The target is a thiol-disulfide isomerase-like thioredoxin from Belliella.

Target sequence: MLQELKTDTLQNLIKENEKVVVQYGATWCGNCRIMKPKMKRLSNDYEGITFLYVDAEKLPESRKLASVTNLPTFATFSGGSLVNQIQTNKEEALKTLIDEIANN

The starting design is a 79-residue minibinder: GEEMSKEEKELRELLKKVRKRIEPLDKIGEAVARRFVPKGDEDEEIEDFIDEFNKKMFKERNPLVAIRDALIERIEALQ

The two are predicted to dock like this:
């Protein structure tokens, strides 16, 4: 299940959930629209990982938890800390990122 | 009710101007995405166009978003 944040609360969610993957995006972003369904499908393949979508233009405090220099940016968090991030349009690279925290 | 300070009124006018620069980019970005995203997985040239368009749009939008946020932060500090 992919949850889109409506309030600027990512810092709380990464403290409350041991493993988190975030897609940073925006509504105008075509690559974000392509990747969002892939994130949603992948969310069904992993137990114990919280999948989140964050609008990087609307939620500035949540954006600061990673280094968002283009969209989409995917970031992983474990134990309340940023583990890794990538910018990609490819599902395979996204799976590799998620597998890194899934195997910990 | 309480009246806004002169500084707050000026900042809100500047914020309005920045939003007017962002709004047309929202409309353009959504139109391009609506037209081309459904075809992007099946056409490499369309996928490349979407990628290049996205990079250019982000480059144009990101500084405006930062200015907008700075104005909002200053307005909130006056509250």

The site centres on target residues T27 to I34, including the large aromatic W28. Around them lie a charged stretch from E57 to K64, a loop from V68 to L71, and N89 and K90. The binder meets this surface with two helices.

All structures and binding effects described here come from computation, not from measurement. Substitutions are always in the binder, and each variant is built on and compared with the incumbent, the best design so far.

The first variant is E47→Y + N62→K, both on helix 2. E47 forms a salt bridge with target K90, and N62 hydrogen-bonds to target R63. This variant is expected to be a weaker binder, so the starting design stays. Y47 rests against target I34 and N89, while K62 finds no lasting partner. The new packing probably cannot repay both lost polar contacts, and target R63 may repel the lysine.

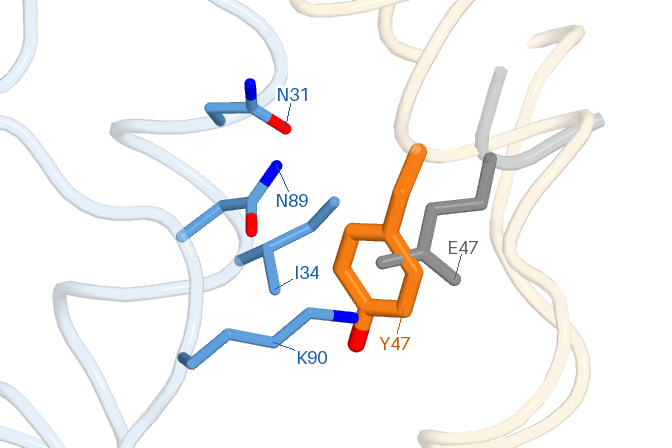
E47→Y near target N31, I34, N89 and K90, with the old side chain gray, the new one orange and target residues blue. Only one of the repeated predictions is pictured each time, with dashes for its possible hydrogen bonds; the text follows the consensus of the predictions, so the two can differ.

Next comes R61→I on helix 2, where the arginine lies against target W28 and pairs with target E57. The prediction is a stronger binder, which becomes the incumbent. I61 gives up the salt bridge but keeps the tryptophan contact, and binder E73 gains a bridge to target K64. A compact hydrophobic side chain likely suits the indole ring better than a long, flexible, charged one.

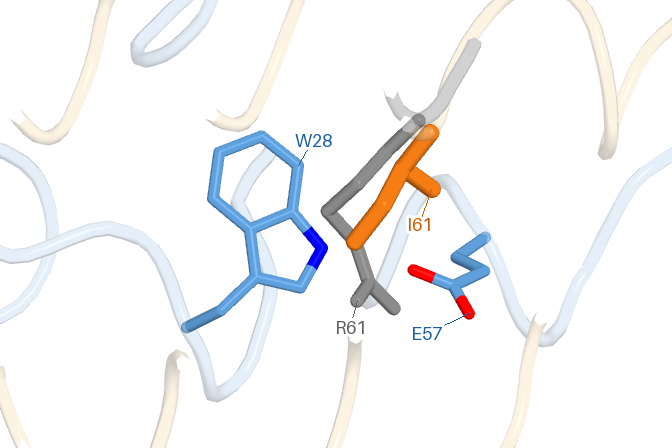
R61→I beside target W28 and E57.

G29→N + R34→H + D69→L spans both helices. G29 grazes target W28, R34 sits near the similarly charged target R33, and D69 touches target P60. A far weaker binder is expected, and the incumbent stands. The binder adopts another pose, with N29 bonding to target N31, H34 unengaged and L69 against target V68 to L71. These new contacts seem to come at the expense of a better overall fit.

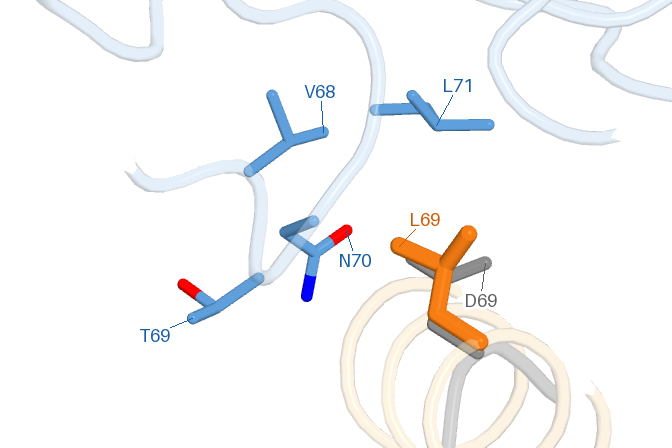
D69→L with target V68, T69, N70 and L71, the old binder overlaid on the new pose.

In E30→V + D69→P + E73→M, three acids are replaced. E30, on helix 1, touches target T27 and pairs with target R33; on helix 2, D69 meets target P60 and E73 bridges to target K64. The variant is predicted to bind more weakly and is dropped. V30 reaches target T27 and W28, and P69 still meets target P60, but both salt bridges vanish. Their loss may explain the result, as may proline's tendency to disrupt a helix.

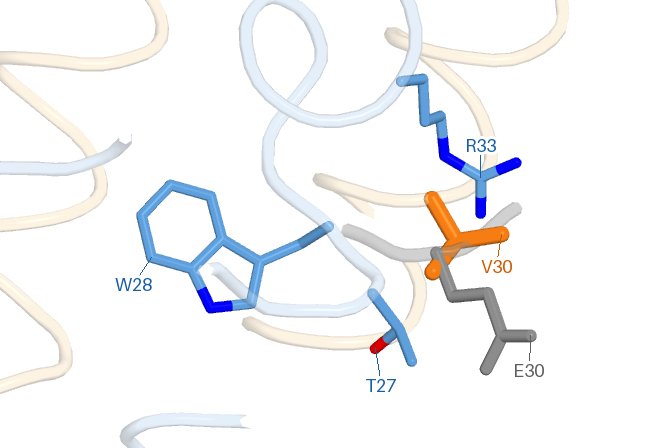
E30→V among target T27, W28 and R33.

R68→K + E73→D alters the far end of helix 2, where R68 hydrogen-bonds to the backbone of target E57 and E73 pairs with target K64. Expected binding is essentially unchanged, so the incumbent remains. K68 and D73 reproduce both interactions, although D73 also lies near the acidic target E61. These positions apparently tolerate shorter side chains of the same charge.

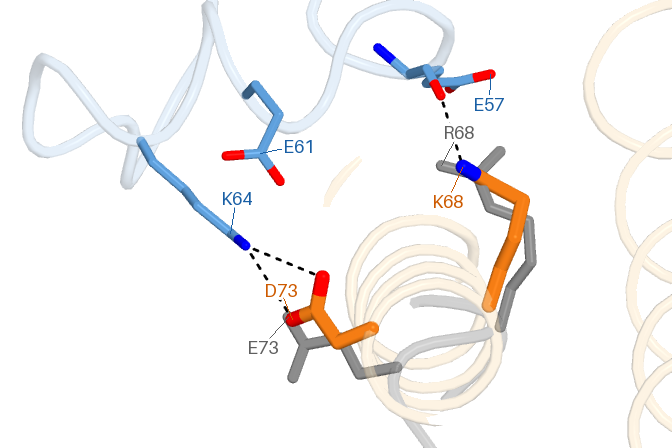
R68→K + E73→D with target E57, E61 and K64.

R34→I + V37→I + F58→P follows. On helix 1, R34 is near target R33, and V37 touches target G30 and R33; on helix 2, F58 nestles among target W28, T69, N70 and L71. This is expected to be a much weaker binder and is discarded. No reliable placement emerges, so new contacts cannot be described. Proline is the likeliest cause, since it removes a well-connected ring and lacks the backbone NH that a helix uses, but its effect is not isolated.

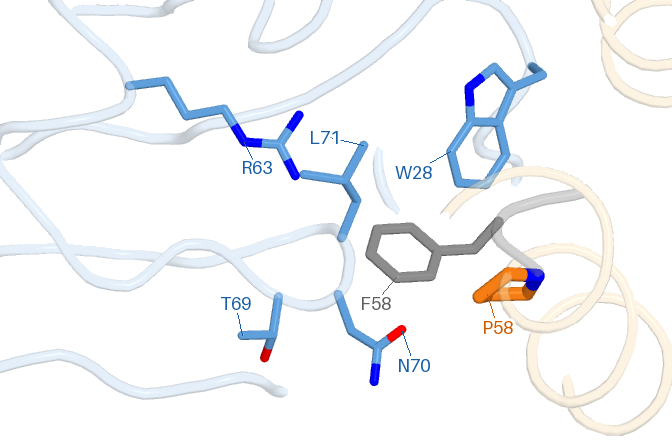
F58→P with target W28, R63, T69, N70 and L71.

D26→P + E30→D changes neighbouring turns of helix 1. D26 lies near the acidic target E57, while E30 contacts target T27 and R33. Predicted binding is far weaker, and neither substitution is kept. P26 meets target W28; D30 retains the bridge to target R33 but no longer reaches target T27. Both new residues are poor helix formers, so backbone strain may add to the lost reach.

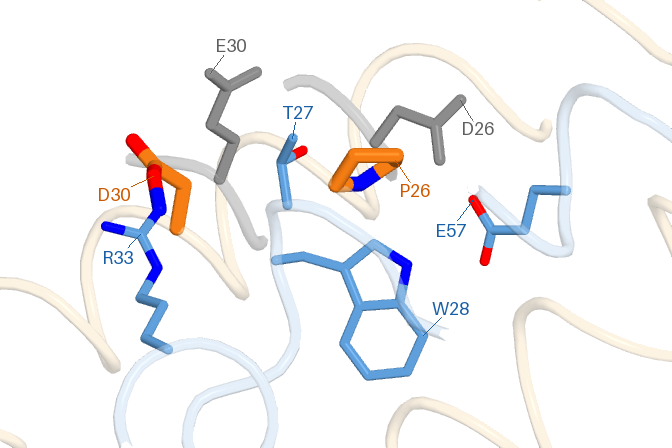
D26→P + E30→D near target T27, W28, R33 and E57.

The next variant is I22→R + I50→V + E73→K. I22 on helix 1 brushes target E57, I50 on helix 2 covers target G30, and E73 pairs with target K64. The incumbent holds, as a much weaker binder is expected. R22 gains a salt bridge to target E57 and V50 still meets target G30, but K73 has no partner. The charge reversal and the smaller side chain at 50 are plausible costs that an added bridge does not offset.

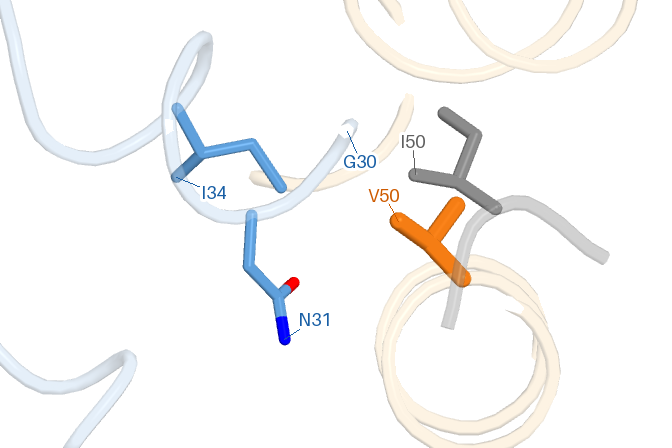
I50→V facing target G30, N31 and I34.

M57→L replaces a helix 2 residue that leans on target W28. The result is expected to be a weaker binder, so methionine stays. L57 still touches the tryptophan, but binder V37 loses target G30 and R33, and binder E30 trades its salt bridge for contacts with target T27 and W28. Branched leucine may fit the ring less readily than flexible methionine, nudging the rest of the interface.

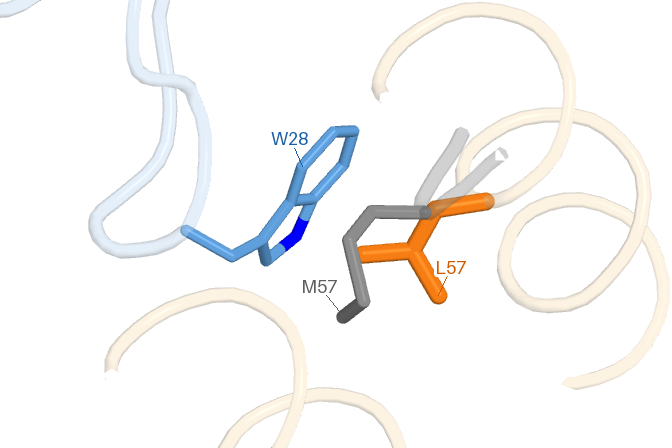
M57→L against target W28.

D26→V + F36→L returns to helix 1, where D26 sits near the negative charge of target E57 and F36 makes no consistent target contact. This variant is expected to be a stronger binder and takes over as incumbent. V26 settles against target W28, while L36 remains off the interface. Binder E30 again exchanges its salt bridge for a hydrogen bond to target T27 and packing with target W28. Replacing repulsion with a nonpolar contact, without the backbone cost of proline, probably helps, though L36 may contribute too.

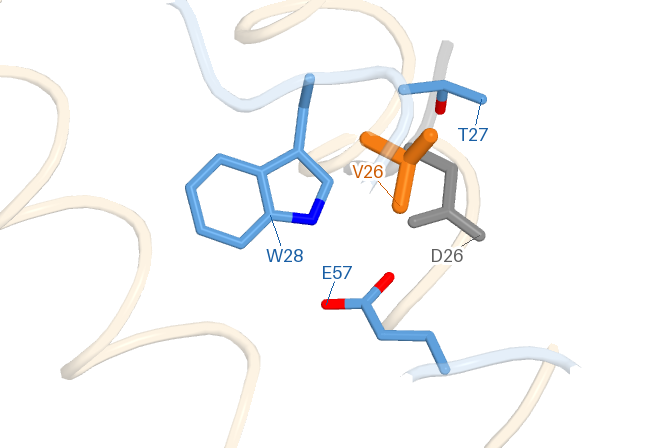
D26→V with target T27, W28 and E57.

E47→V + R68→A + D69→M lies along helix 2. E47 currently has no stable partner, R68 bonds to the backbone of target E57, and D69 skims target P60. Computed binding is far weaker, leaving the incumbent in place. The pose changes, bringing A68 to target W28 and M69 to target T69 and L71, with V47 unengaged. Removing a backbone anchor while adding nonpolar surface may favor this alternative placement.

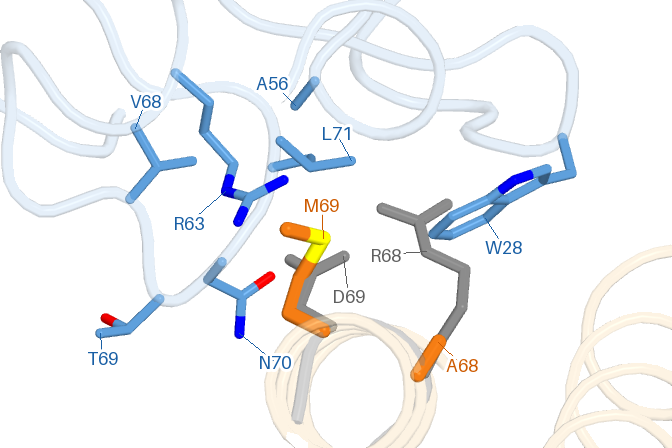
R68→A + D69→M near target W28, T69 and L71, the old binder overlaid on the new pose.

In E30→Q + K55→M + F58→A, the outgoing E30 contacts target T27 and W28, K55 just reaches target N70, and F58 spans target W28 and T69 to L71. The expectation is a much weaker binder, which is set aside. Q30 keeps only target T27, and M55 stays marginal. A58 touches target W28 but loses the loop, and binder N62 loses its bond to target R63. The missing aromatic ring is again a likely cause.

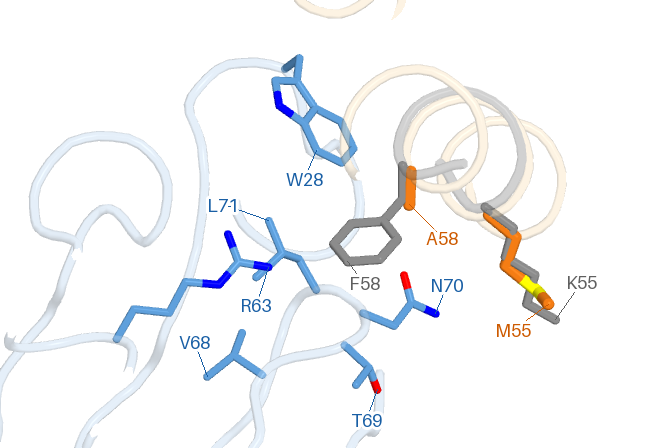
K55→M + F58→A with target W28, R63 and V68 to L71.

E30→N + R68→E + D69→L revisits E30 at target T27 and W28, R68 at the backbone of target E57, and D69 at the edge of target P60. It is predicted to be a weaker binder and is not adopted. N30 hydrogen-bonds to target T27, R33 and the W28 backbone, and L69 rests on target P60, but E68 disengages. Glutamate cannot donate arginine's hydrogen bond, a loss that may outweigh the gains.

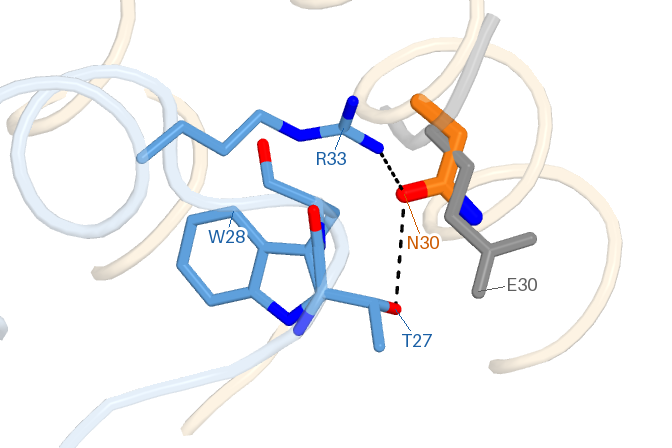
E30→N beside target T27, W28 and R33.

With A33→M + N62→E + V65→N, the residues replaced are A33, against target R33; N62, bonded to target R63; and V65, against target E57. Modelled binding weakens greatly, and the incumbent continues. M33 adds target G30, E62 bridges to target R63 but approaches the acidic target E57, and N65 bonds to that same glutamate. Binder E30, D51 and N54 each lose a contact, suggesting that added bulk or repulsion disturbs the wider fit.

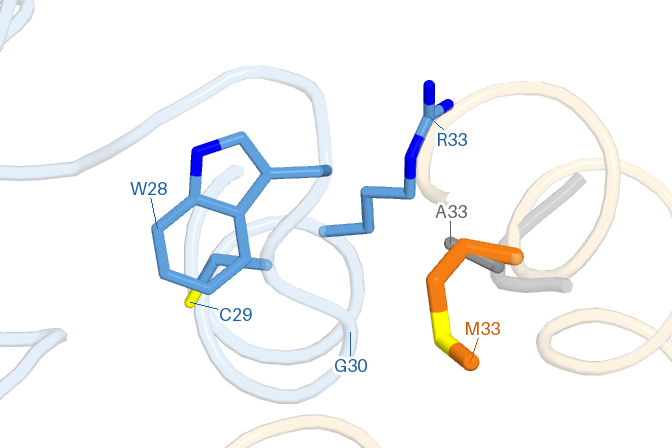
A33→M with target W28, C29, G30 and R33.

D51→S + N54→D + A66→L sits on helix 2. D51 hydrogen-bonds to target N31 and N89. N54 touches target C29 and N31 and bonds to the target backbone at G30 and L71, while A66 has no regular contact. A stronger binder is expected, and all three substitutions carry forward. S51 keeps both bonds; D54 loses target L71 but bonds to the target's G30 and N31 backbone and N31 side chain; L66 grazes target R63. Aspartate plausibly suits the free backbone NH groups at the start of this target helix, with serine avoiding a neighbouring negative charge, but the contributions cannot be separated.

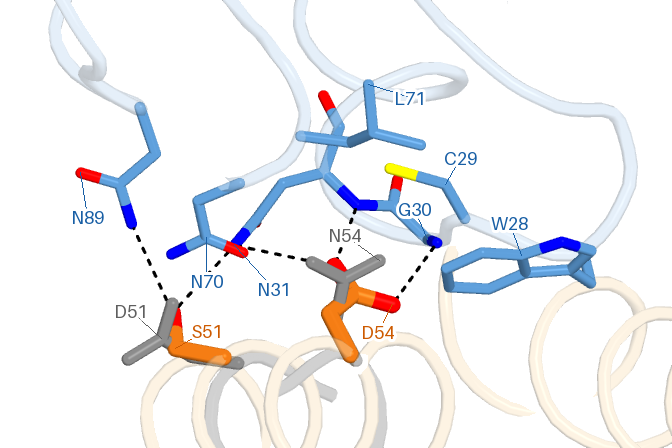
D51→S + N54→D near target C29, G30, N31, L71 and N89.

I50→K + L66→M changes I50, which covers target G30 and I34, and L66, at the fringe of target R63. This variant is expected to be a far weaker binder, and the incumbent is retained. K50 only brushes target N31 and I34, while M66 remains peripheral. Lost hydrophobic packing at 50 is the more likely explanation.

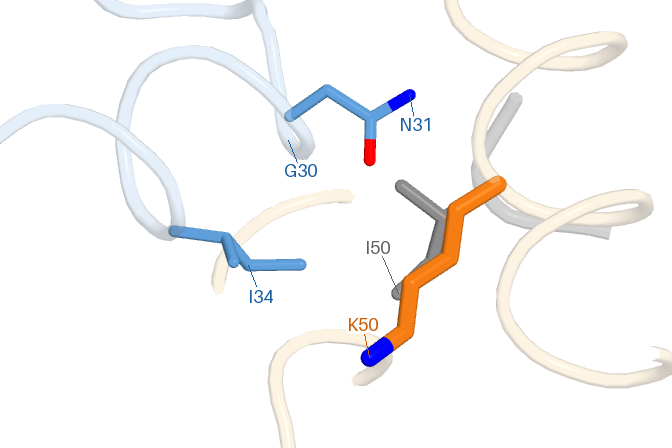
I50→K facing target G30, N31 and I34.

The best design overall carries D26→V + F36→L + D51→S + N54→D + R61→I + A66→L. It is expected to be a far stronger binder than the starting design, and its interface is predicted with confidence.

Final sequence: GEEMSKEEKELRELLKKVRKRIEPLVKIGEAVARRLVPKGDEDEEIEDFISEFDKKMFKEINPLVLIRDALIERIEALQ

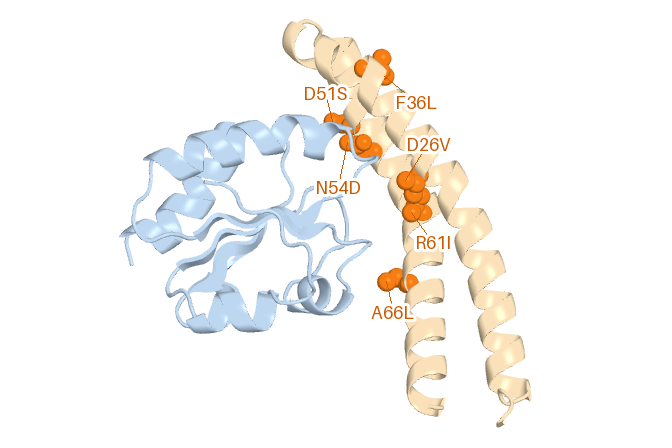
The final complex, with the target pale blue, the binder pale orange and side chains that differ from the start as orange spheres.

The predictions favor a binder that surrounds target W28 with nonpolar side chains: V26, M57, I61 and the aromatic F58, which also reaches target T69 to L71. Binder A33, V37 and I50 extend the packing over target G30, R33 and I34. Among polar contacts, they favor binder S51 and D54 together around target N31, E30 at target T27, neutral N62 at target R63, a basic donor at 68 for the backbone of target E57, and an acid at 73 for target K64. They disfavor leucine at 57 and, on evidence from combined substitutions, prolines within the helices, loss of the ring at 58, a smaller or charged residue at 50, a charge at 62, and removal or reversal of the charges at 68 and 73.